A binder for this site on the DNA protection during starvation protein from Thermoprotei faces a mixed chemical problem. The target's helices present aromatic and aliphatic side chains interspersed with lysines, while a neighboring loop exposes charges and polar backbone. Covering the greasy parts means accommodating the polar groups beside them.

The target sequence: MGRRARELVESGGIDVEWLINELNKAYADEWIAFFYYKLLSKLLKGIETVTLVNELNKIAMRRFKHQEKILQRVLQLKGEPVMRIEDLPKLANCPYVTIPDDTSDPKAVIRAALEAERCSINVYSKILDNVVSAGRDPITLQLLRELLKDELEHEEVLERLLAEK

The starting design, a helical minibinder of 83 residues: GRDARLRAKVRAALVELRAERREKQRELRRLERELARVEAAGDGGSAERTRIEFEIFKVEFFIEFLQYQARSARRILRLLDEQ

The predicted pose of the binder on its target:
Amino acid sequence: MGRRARELVESGGIDVEWLINELNKAYADEWIAFFYYKLLSKLLKGIETVTLVNELNKIAMRRFKHQEKILQRVLQLKGEPVMRIEDLPKLANCPYVTIPDDTSDPKAVIRAALEAERCSINVYSKILDNVVSAGRDPITLQLLRELLKDELEHEEVLERLLAEK
Amino acid sequence: GRDARLRAKVRAALVELRAERREKQRELRRLERELARVEAAGDGGSAERTRIEFEIFKVEFFIEFLQYQARSARRILRLLDEQ
Repeated sequence: MGRRARELVESGGIDVEWLINELNKAYADEWIAFFYYKLLSKLLKGIETVTLVNELNKIAMRRFKHQEKILQRVLQLKGEPVMRIEDLPKLANCPYVTIPDDTSDPKAVIRAALEAERCSINVYSKILDNVVSAGRDPITLQLLRELLKDELEHEEVLERLLAEK
Repeated sequence: GRDARLRAKVRAALVELRAERREKQRELRRLERELARVEAAGDGGSAERTRIEFEIFKVEFFIEFLQYQARSARRILRLLDEQ
């Protein structure tokens, strides 16, 4: 089982081992992002930050769902997902995240979150472009489109919140 | 084969996650006792209380993260069984 999925990727002109590697990096990115957004949401204090806390938690849980979707594809392609916590930052495209100097400033937190989202947008844009230029894999393309769409939505929410201050 | 090797690696990861969680739970209990001592003394200033509280926050947060990691590892095992 799963042999057909690898064969379809290869017959579509895409190097399956390269694809598994890129998906594993994105998988690590999603775990780090999940951890980061949860951390930011817990660092905020005060009733005036409730809306921002709620939005950060929504994004965190969306990033957790992303790692589940990527994991499912990695396993389908007979890839080995990264399994050790200490290996996540070594594999990730976006391994270092900024804790704002002033966590009592909601704008500083929003700017830090935007930095993280923009890194993810760039990563998914690049993987998507590489898949499209390399060949034909409609299943992976659909996954990458969903991931990129979600990251663009996260950026828009954060930009709106930043402008509302 | 490959699936059997991956299952073994995932099971080993679950053992490590459980051990890490137990270590962090012990660390949390130590920190809670230290906080209680500082509070009972009525001194040490807000700086020492704040330091211990931040260490407790970090440990609690890491325990939660370990639980999500364990959930993911168990999901990998289910997905491998469904192949």

Every structure and effect on binding described here comes from computation rather than experiment. Each variant is built on the best design so far, called the parent, and compared with it. Edited residues always belong to the binder.

The first variant puts glutamine in place of Asp3 and tyrosine in place of Phe57, and is predicted to destabilize the complex. Glutamine gives up the aspartate's salt bridge to target Lys78. Phe57 lies against target Leu39, Lys42 and Leu43, whereas tyrosine keeps only the lysine, perhaps because its hydroxyl suits the leucines poorly. Either loss could matter.

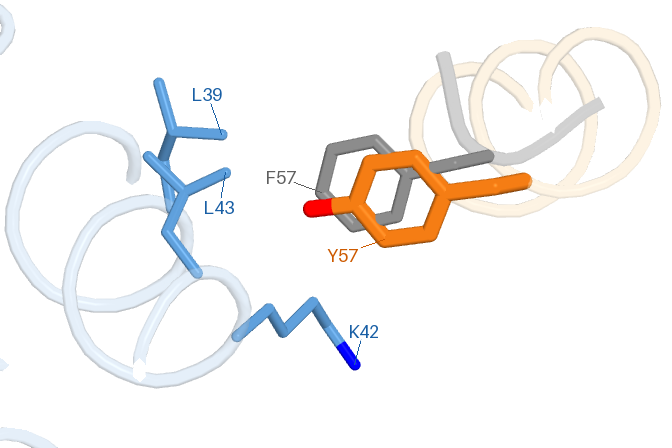
Tyrosine (orange) in place of Phe57 (gray), with target Leu39, Lys42 and Leu43 in blue. The close-ups each come from a single predicted structure, whose polar contacts are dashed; a bond that most other predictions lack is treated as absent in the text.

Valine in place of Tyr68, with lysine in place of Gln83, is predicted to destabilize the complex greatly. Tyr68 meets an aromatic cluster of target Trp31, Phe34 and Phe64, and the shorter valine no longer reaches Phe34. At the binder's tail, lysine loses contact with target Met1 and a hydrogen bond to target Lys78.

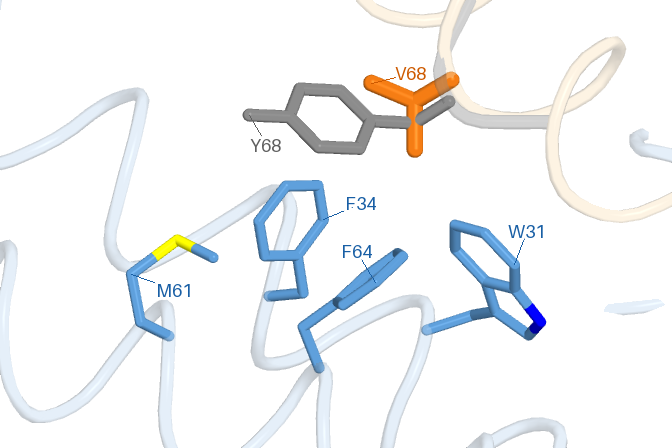
Valine in place of Tyr68, with target Trp31, Phe34, Met61 and Phe64.

Tyrosine in place of Arg2 and arginine in place of Gln69 are together predicted to stabilize the complex. Tyrosine removes a positive charge near target Arg6 and rests on target Lys78 and Gly79, hydrogen bonding to the glycine's backbone instead of the lysine's. Arg69 retains the glutamine's contacts with target Trp31 and Ile85 and adds hydrogen bonds to the backbone of target Val82 and Met83. Arginine plausibly suits this spot because its long stem can cross nonpolar surface while its tip reaches the loop. The credit cannot be divided, and both edits enter the new parent.

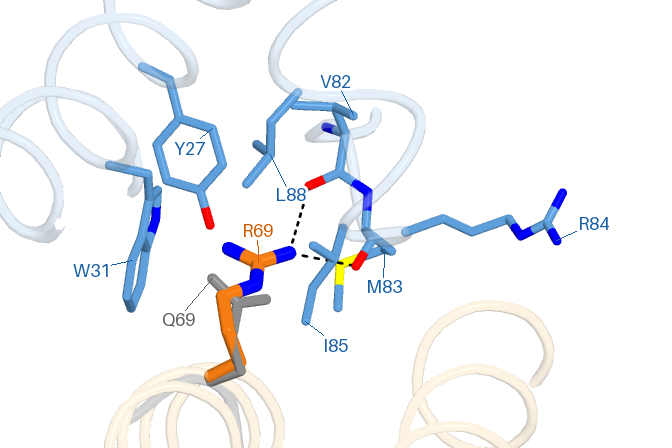
Arginine in place of Gln69, with target residues including Trp31, Val82, Met83 and Ile85.

With isoleucine in place of Ala73 and arginine in place of Gln83, predicted stability is about the same. The old residues only graze target Met83 and Met1, respectively, and the new ones settle against them. Fuller contact with these methionines brings no evident reward, so the parent stays.

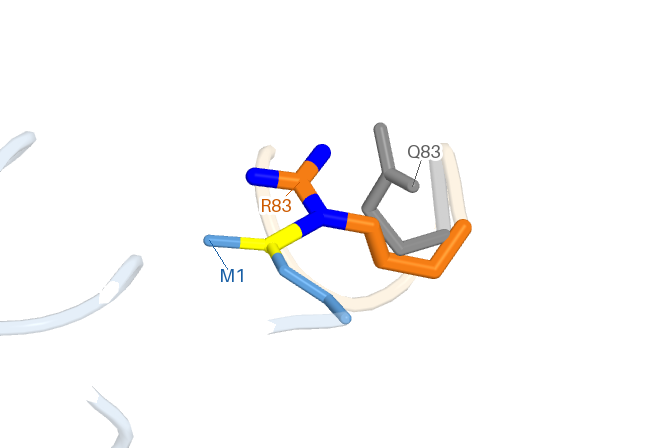
Arginine in place of Gln83, beside target Met1.

Glycine in place of Phe65, paired with tryptophan in place of Gln83, also leaves predicted stability essentially unchanged. Glycine abandons target Trp31 and Ile85 and scarcely reaches Phe35, all of which the ring covered. There may be compensation, since the tryptophan lies against target Met1 and Leu75 and binder Arg69 picks up target Phe35.

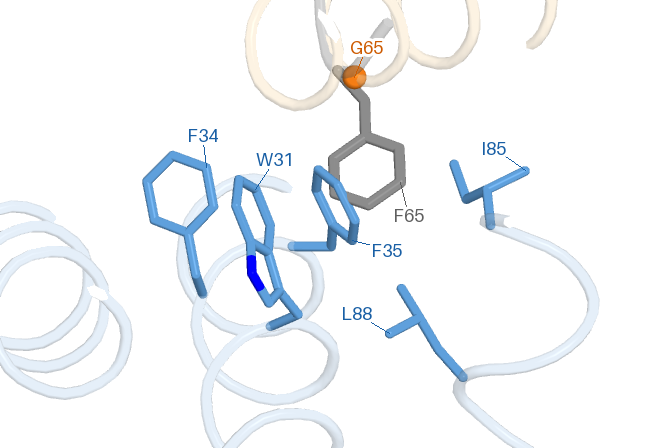
Glycine in place of Phe65, with target Trp31, Phe34, Phe35, Ile85 and Leu88.

Isoleucine in place of Arg69 and tryptophan in place of Ile76 bring a large predicted destabilization. Ile69 still meets target Trp31 and Ile85, but its side chain cannot hydrogen bond to the loop. Trp76 keeps target Leu71, Leu75 and Met83 and adds Pro81. The missing hydrogen bonds are a plausible cause, though the bulky ring may also fit awkwardly.

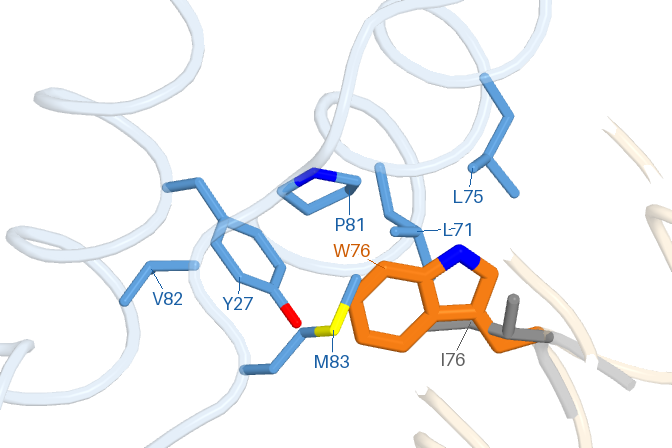
Tryptophan in place of Ile76, with target residues including Leu71, Leu75, Pro81 and Met83.

A variant with lysine in place of Tyr2 and tryptophan in place of Phe57 is predicted to destabilize the complex. Lysine surrenders the tyrosine's hold on target Lys78 and Gly79 and returns a positive charge to the vicinity of target Arg6. Tryptophan touches the same residues as phenylalanine, so suspicion falls more readily on position 2.

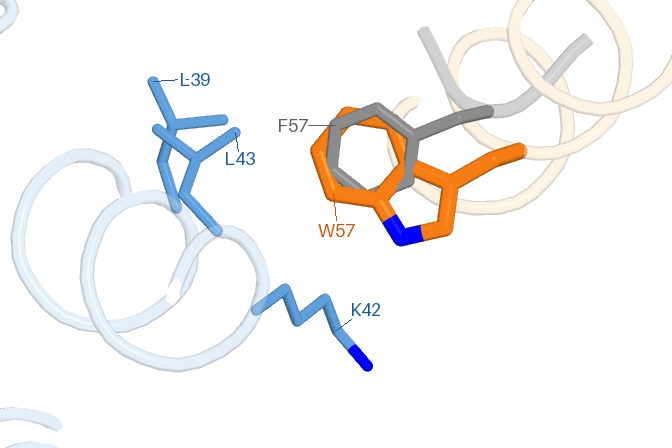
Tryptophan in place of Phe57, with target Leu39, Lys42 and Leu43.

Putting glutamine in place of Arg69 and proline in place of Ser72 is predicted to make the complex less stable. The return to glutamine removes the hydrogen bonds to the backbone of target Val82 and Met83. Proline preserves the serine's contact with target Trp31, but it lacks an amide hydrogen and may strain the binder's second helix.

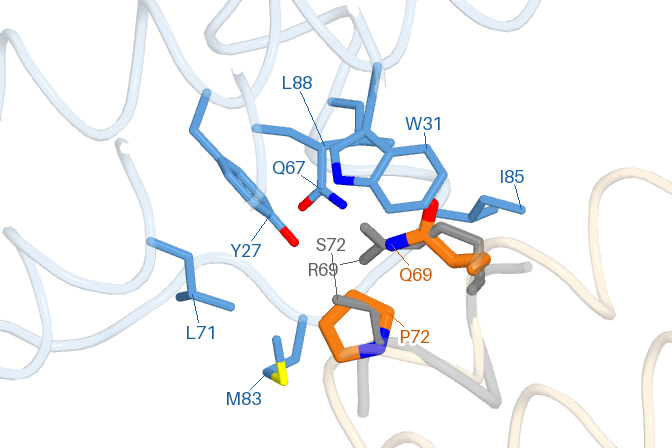
Glutamine in place of Arg69 and proline in place of Ser72, with target residues including Trp31, Met83 and Ile85.

Next come tryptophan in place of Leu6 and lysine in place of Arg75, which are predicted to destabilize the complex. Leu6 only brushes target Leu75 and Pro81, while tryptophan engages both, plus Glu80 and Met83. Lysine turns a simple contact with target Glu68 into a salt bridge. These apparent gains do not explain the result.

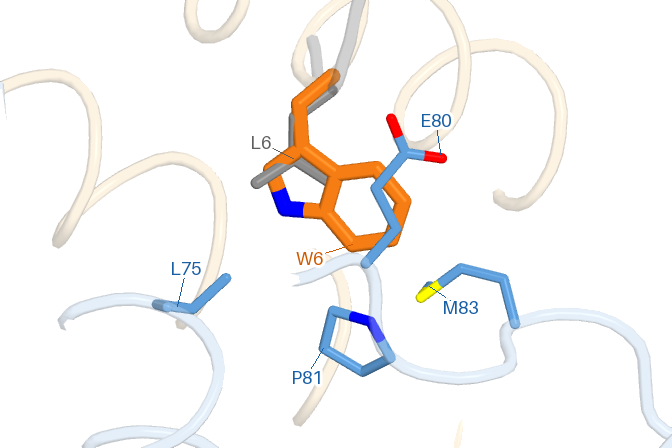
Tryptophan in place of Leu6, with target Leu75, Glu80, Pro81 and Met83.

Glycine in place of Ala13 and leucine in place of Phe61 make little difference to predicted stability. Glycine loses the alanine's contact with target Met83. Leucine covers target Phe35, Lys38, Leu39 and Lys42, as phenylalanine does, suggesting that position 61 can do without a ring.

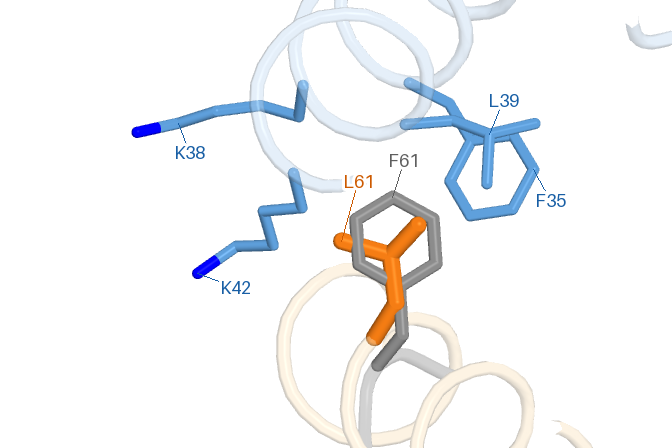
Leucine in place of Phe61, with target Phe35, Lys38, Leu39 and Lys42.

Isoleucine in place of Lys9, combined with glutamine in place of Ile76, is predicted to destabilize the complex severely. In the parent, Lys9 forms a salt bridge with target Glu80, hydrogen bonds to the backbone of Pro81 and touches Met83, while binder Ile76 sits among target Leu71, Leu75 and Met83. The variant cannot be placed reliably on the target, so its contacts are unknown. Removing a paired charge and making a greasy contact polar could each be costly.

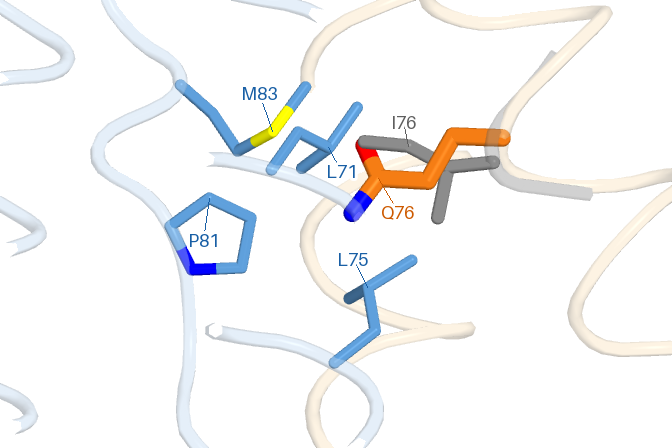
Glutamine in place of Ile76, with the variant laid onto the parent's pose beside target Leu71, Leu75, Pro81 and Met83.

For glutamate in place of Phe61 and isoleucine in place of Ala73, the prediction is no appreciable change. Glutamate lets go of target Phe35 and Lys38, keeps Leu39 and forms a salt bridge with Lys42, possibly trading nonpolar contact for charge pairing. Ile73 again leans on target Met83.

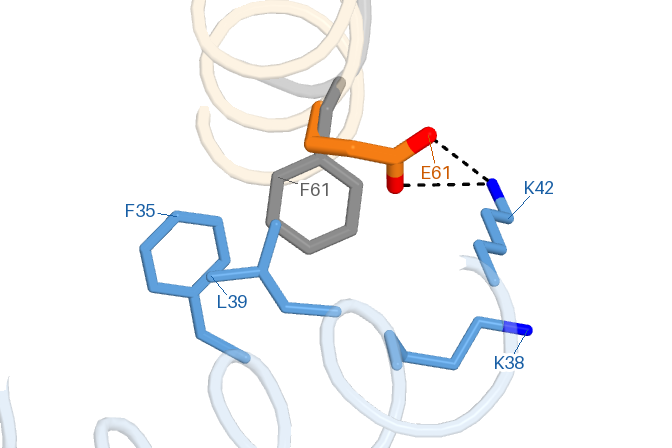
Glutamate in place of Phe61, with target Phe35, Lys38, Leu39 and Lys42.

Isoleucine in place of Phe61 and asparagine in place of Arg75 are predicted to leave the complex about as stable as before. Isoleucine holds target Phe35, Leu39 and Lys42 but not Lys38, and asparagine loses touch with target Glu68. Binder Phe54 and Phe62 gain contact with target Leu43 and Phe35, respectively, which may offset the losses.

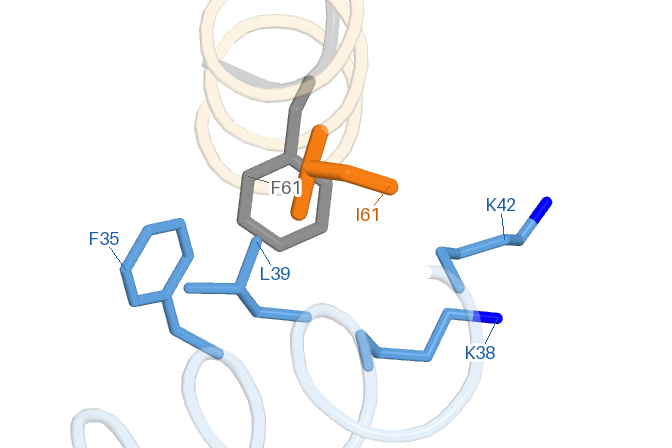
Isoleucine in place of Phe61, with target Phe35, Lys38, Leu39 and Lys42.

With isoleucine in place of Phe54 and leucine in place of Ile76, the complex is predicted to be strongly destabilized. Position 54 loses only a glancing contact with target Leu43. Leu76, however, keeps target Leu75 while losing Leu71 and Met83. Leucine and isoleucine are isomers, so shape may matter at position 76, although the accompanying edit could contribute.

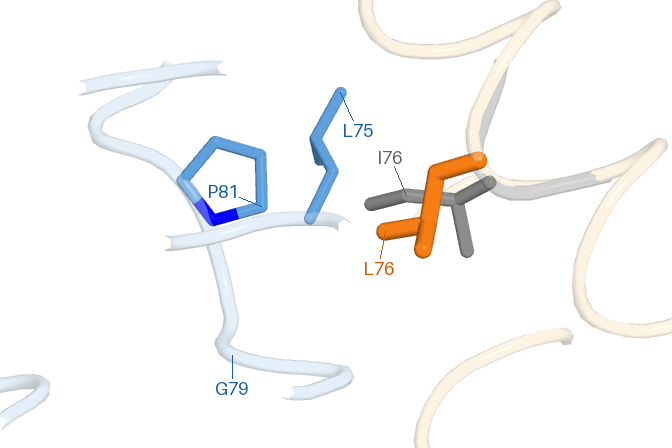
Leucine in place of Ile76, with the parent binder laid onto the new pose beside target Leu75, Gly79 and Pro81.

Asparagine in place of Glu16 and lysine in place of Arg75 have a roughly neutral predicted effect. Asparagine sheds both a salt bridge to target Arg84 and a likely repulsion from target Glu86, while lysine again pairs with target Glu68. Since Lys75 is tolerated here, Trp6 looks the likelier culprit in their earlier pairing.

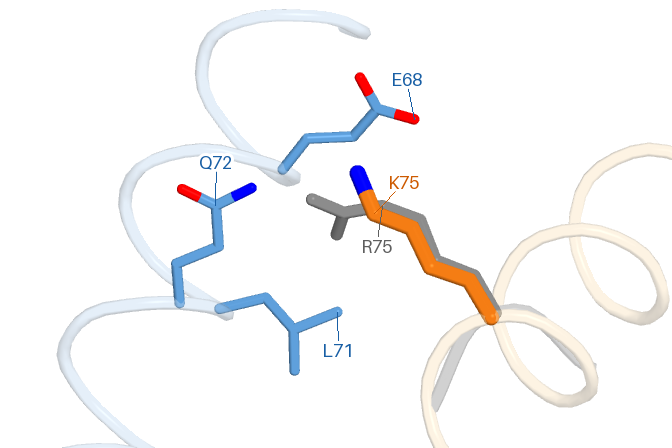
Lysine in place of Arg75, with target Glu68, Leu71 and Gln72.

Tyrosine in place of Lys58 and valine in place of Phe61 are predicted to stabilize the complex. Lys58 has no lasting contact with the target, whereas tyrosine lies against target Phe35 and Leu39. Valine retains target Phe35, Lys38, Leu39 and Lys42, and binder Phe54 now engages target Leu43 and Ile99. Other replacements at 61 appeared in neutral variants, which points toward the tyrosine, though the small valine may make room for it. Both edits pass into the new parent.

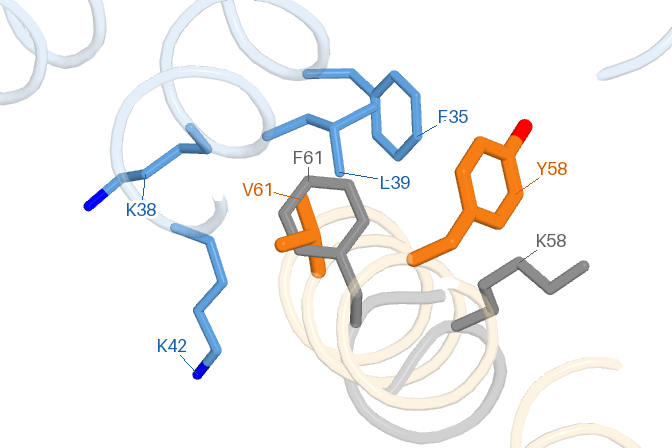
Tyrosine in place of Lys58 and valine in place of Phe61, with target Phe35, Lys38, Leu39 and Lys42.

On this parent, isoleucine in place of Phe57 and methionine in place of Gln83 hardly shift predicted stability. Isoleucine maintains the ring's contacts with target Lys42 and Leu43, so an aliphatic side chain seems adequate. Methionine leaves target Met1 and only skims Lys78.

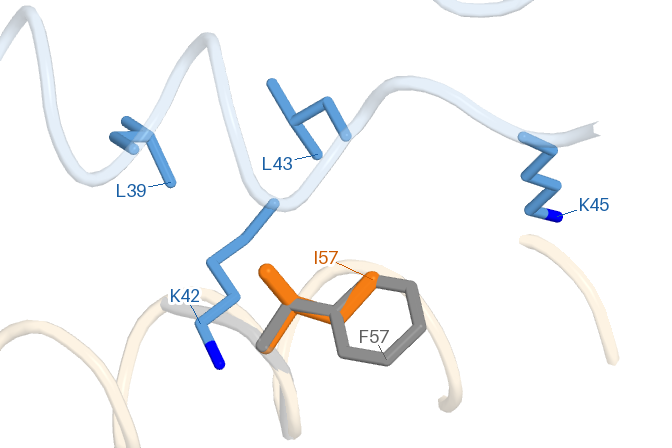
Isoleucine in place of Phe57, with target Leu39, Lys42, Leu43 and Lys45.

Threonine in place of Phe62 and tyrosine in place of Arg75 are predicted neither to stabilize nor to destabilize the complex appreciably. Threonine largely gives up target Phe35. Where Arg75 just grazes target Gln72, tyrosine hydrogen bonds to it and lies along target Glu68 and Leu71. The gain and loss may cancel, and neither edit is kept.

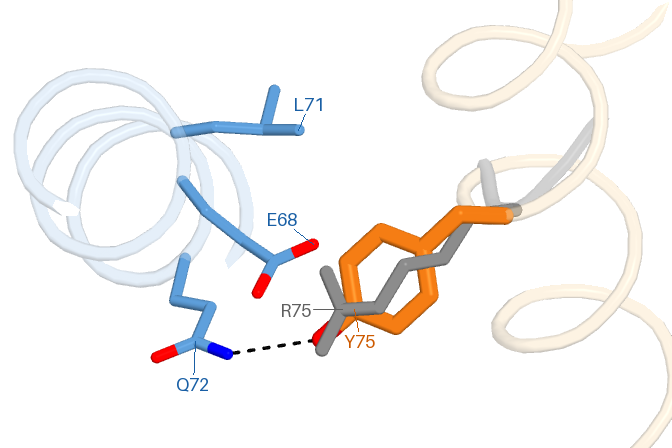
Tyrosine in place of Arg75, with target Glu68, Leu71 and Gln72.

The best design overall carries tyrosine in place of Arg2, tyrosine in place of Lys58, valine in place of Phe61 and arginine in place of Gln69. Together these edits are predicted to stabilize the complex greatly relative to the start, and the interface is modelled with confidence.

Its sequence: GYDARLRAKVRAALVELRAERREKQRELRRLERELARVEAAGDGGSAERTRIEFEIFYVEVFIEFLQYRARSARRILRLLDEQ

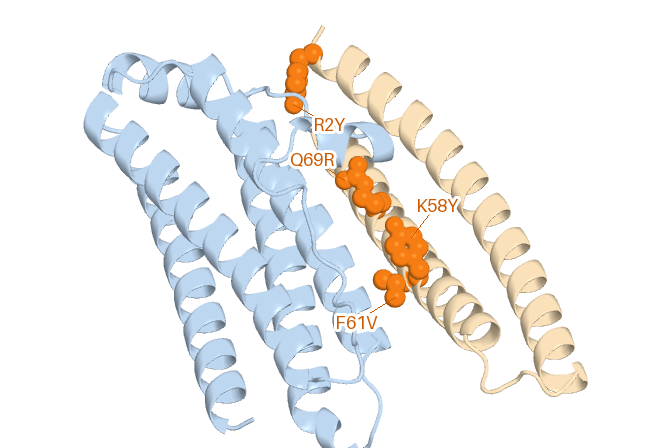
The whole final complex, with the target in pale blue, the binder in pale orange and side chains that differ from the start as orange spheres.

For this target, the predictions favor a binder whose second helix covers the nonpolar surface while polar groups secure the loop. Because edits came in pairs, each preference is an inference. The central positions appear to be 68, with a large aromatic against target Trp31, Phe34 and Phe64; 69, with arginine reaching the backbone of target Val82 and Met83; and 76, with isoleucine among target Leu71, Leu75 and Met83. Tyrosine at 58 with a compact valine at 61 is favored over target Phe35 and Leu39. On the first helix, the favored choices are an uncharged tyrosine at 2 and, less certainly, lysine at 9 to pair with target Glu80.

Binder positions 61, 75 and 83 accept varied chemistry, while 57 seems content with phenylalanine or isoleucine. The predictions argue against positive charge near target Arg6, shrinking the binder's Tyr68, removing the hydrogen bonds of its Arg69, and probably tryptophan at 6 or proline at 72. Every variant that replaces binder Ile76, whether with a bulky residue, a polar one or its own isomer, is predicted to bind far more weakly.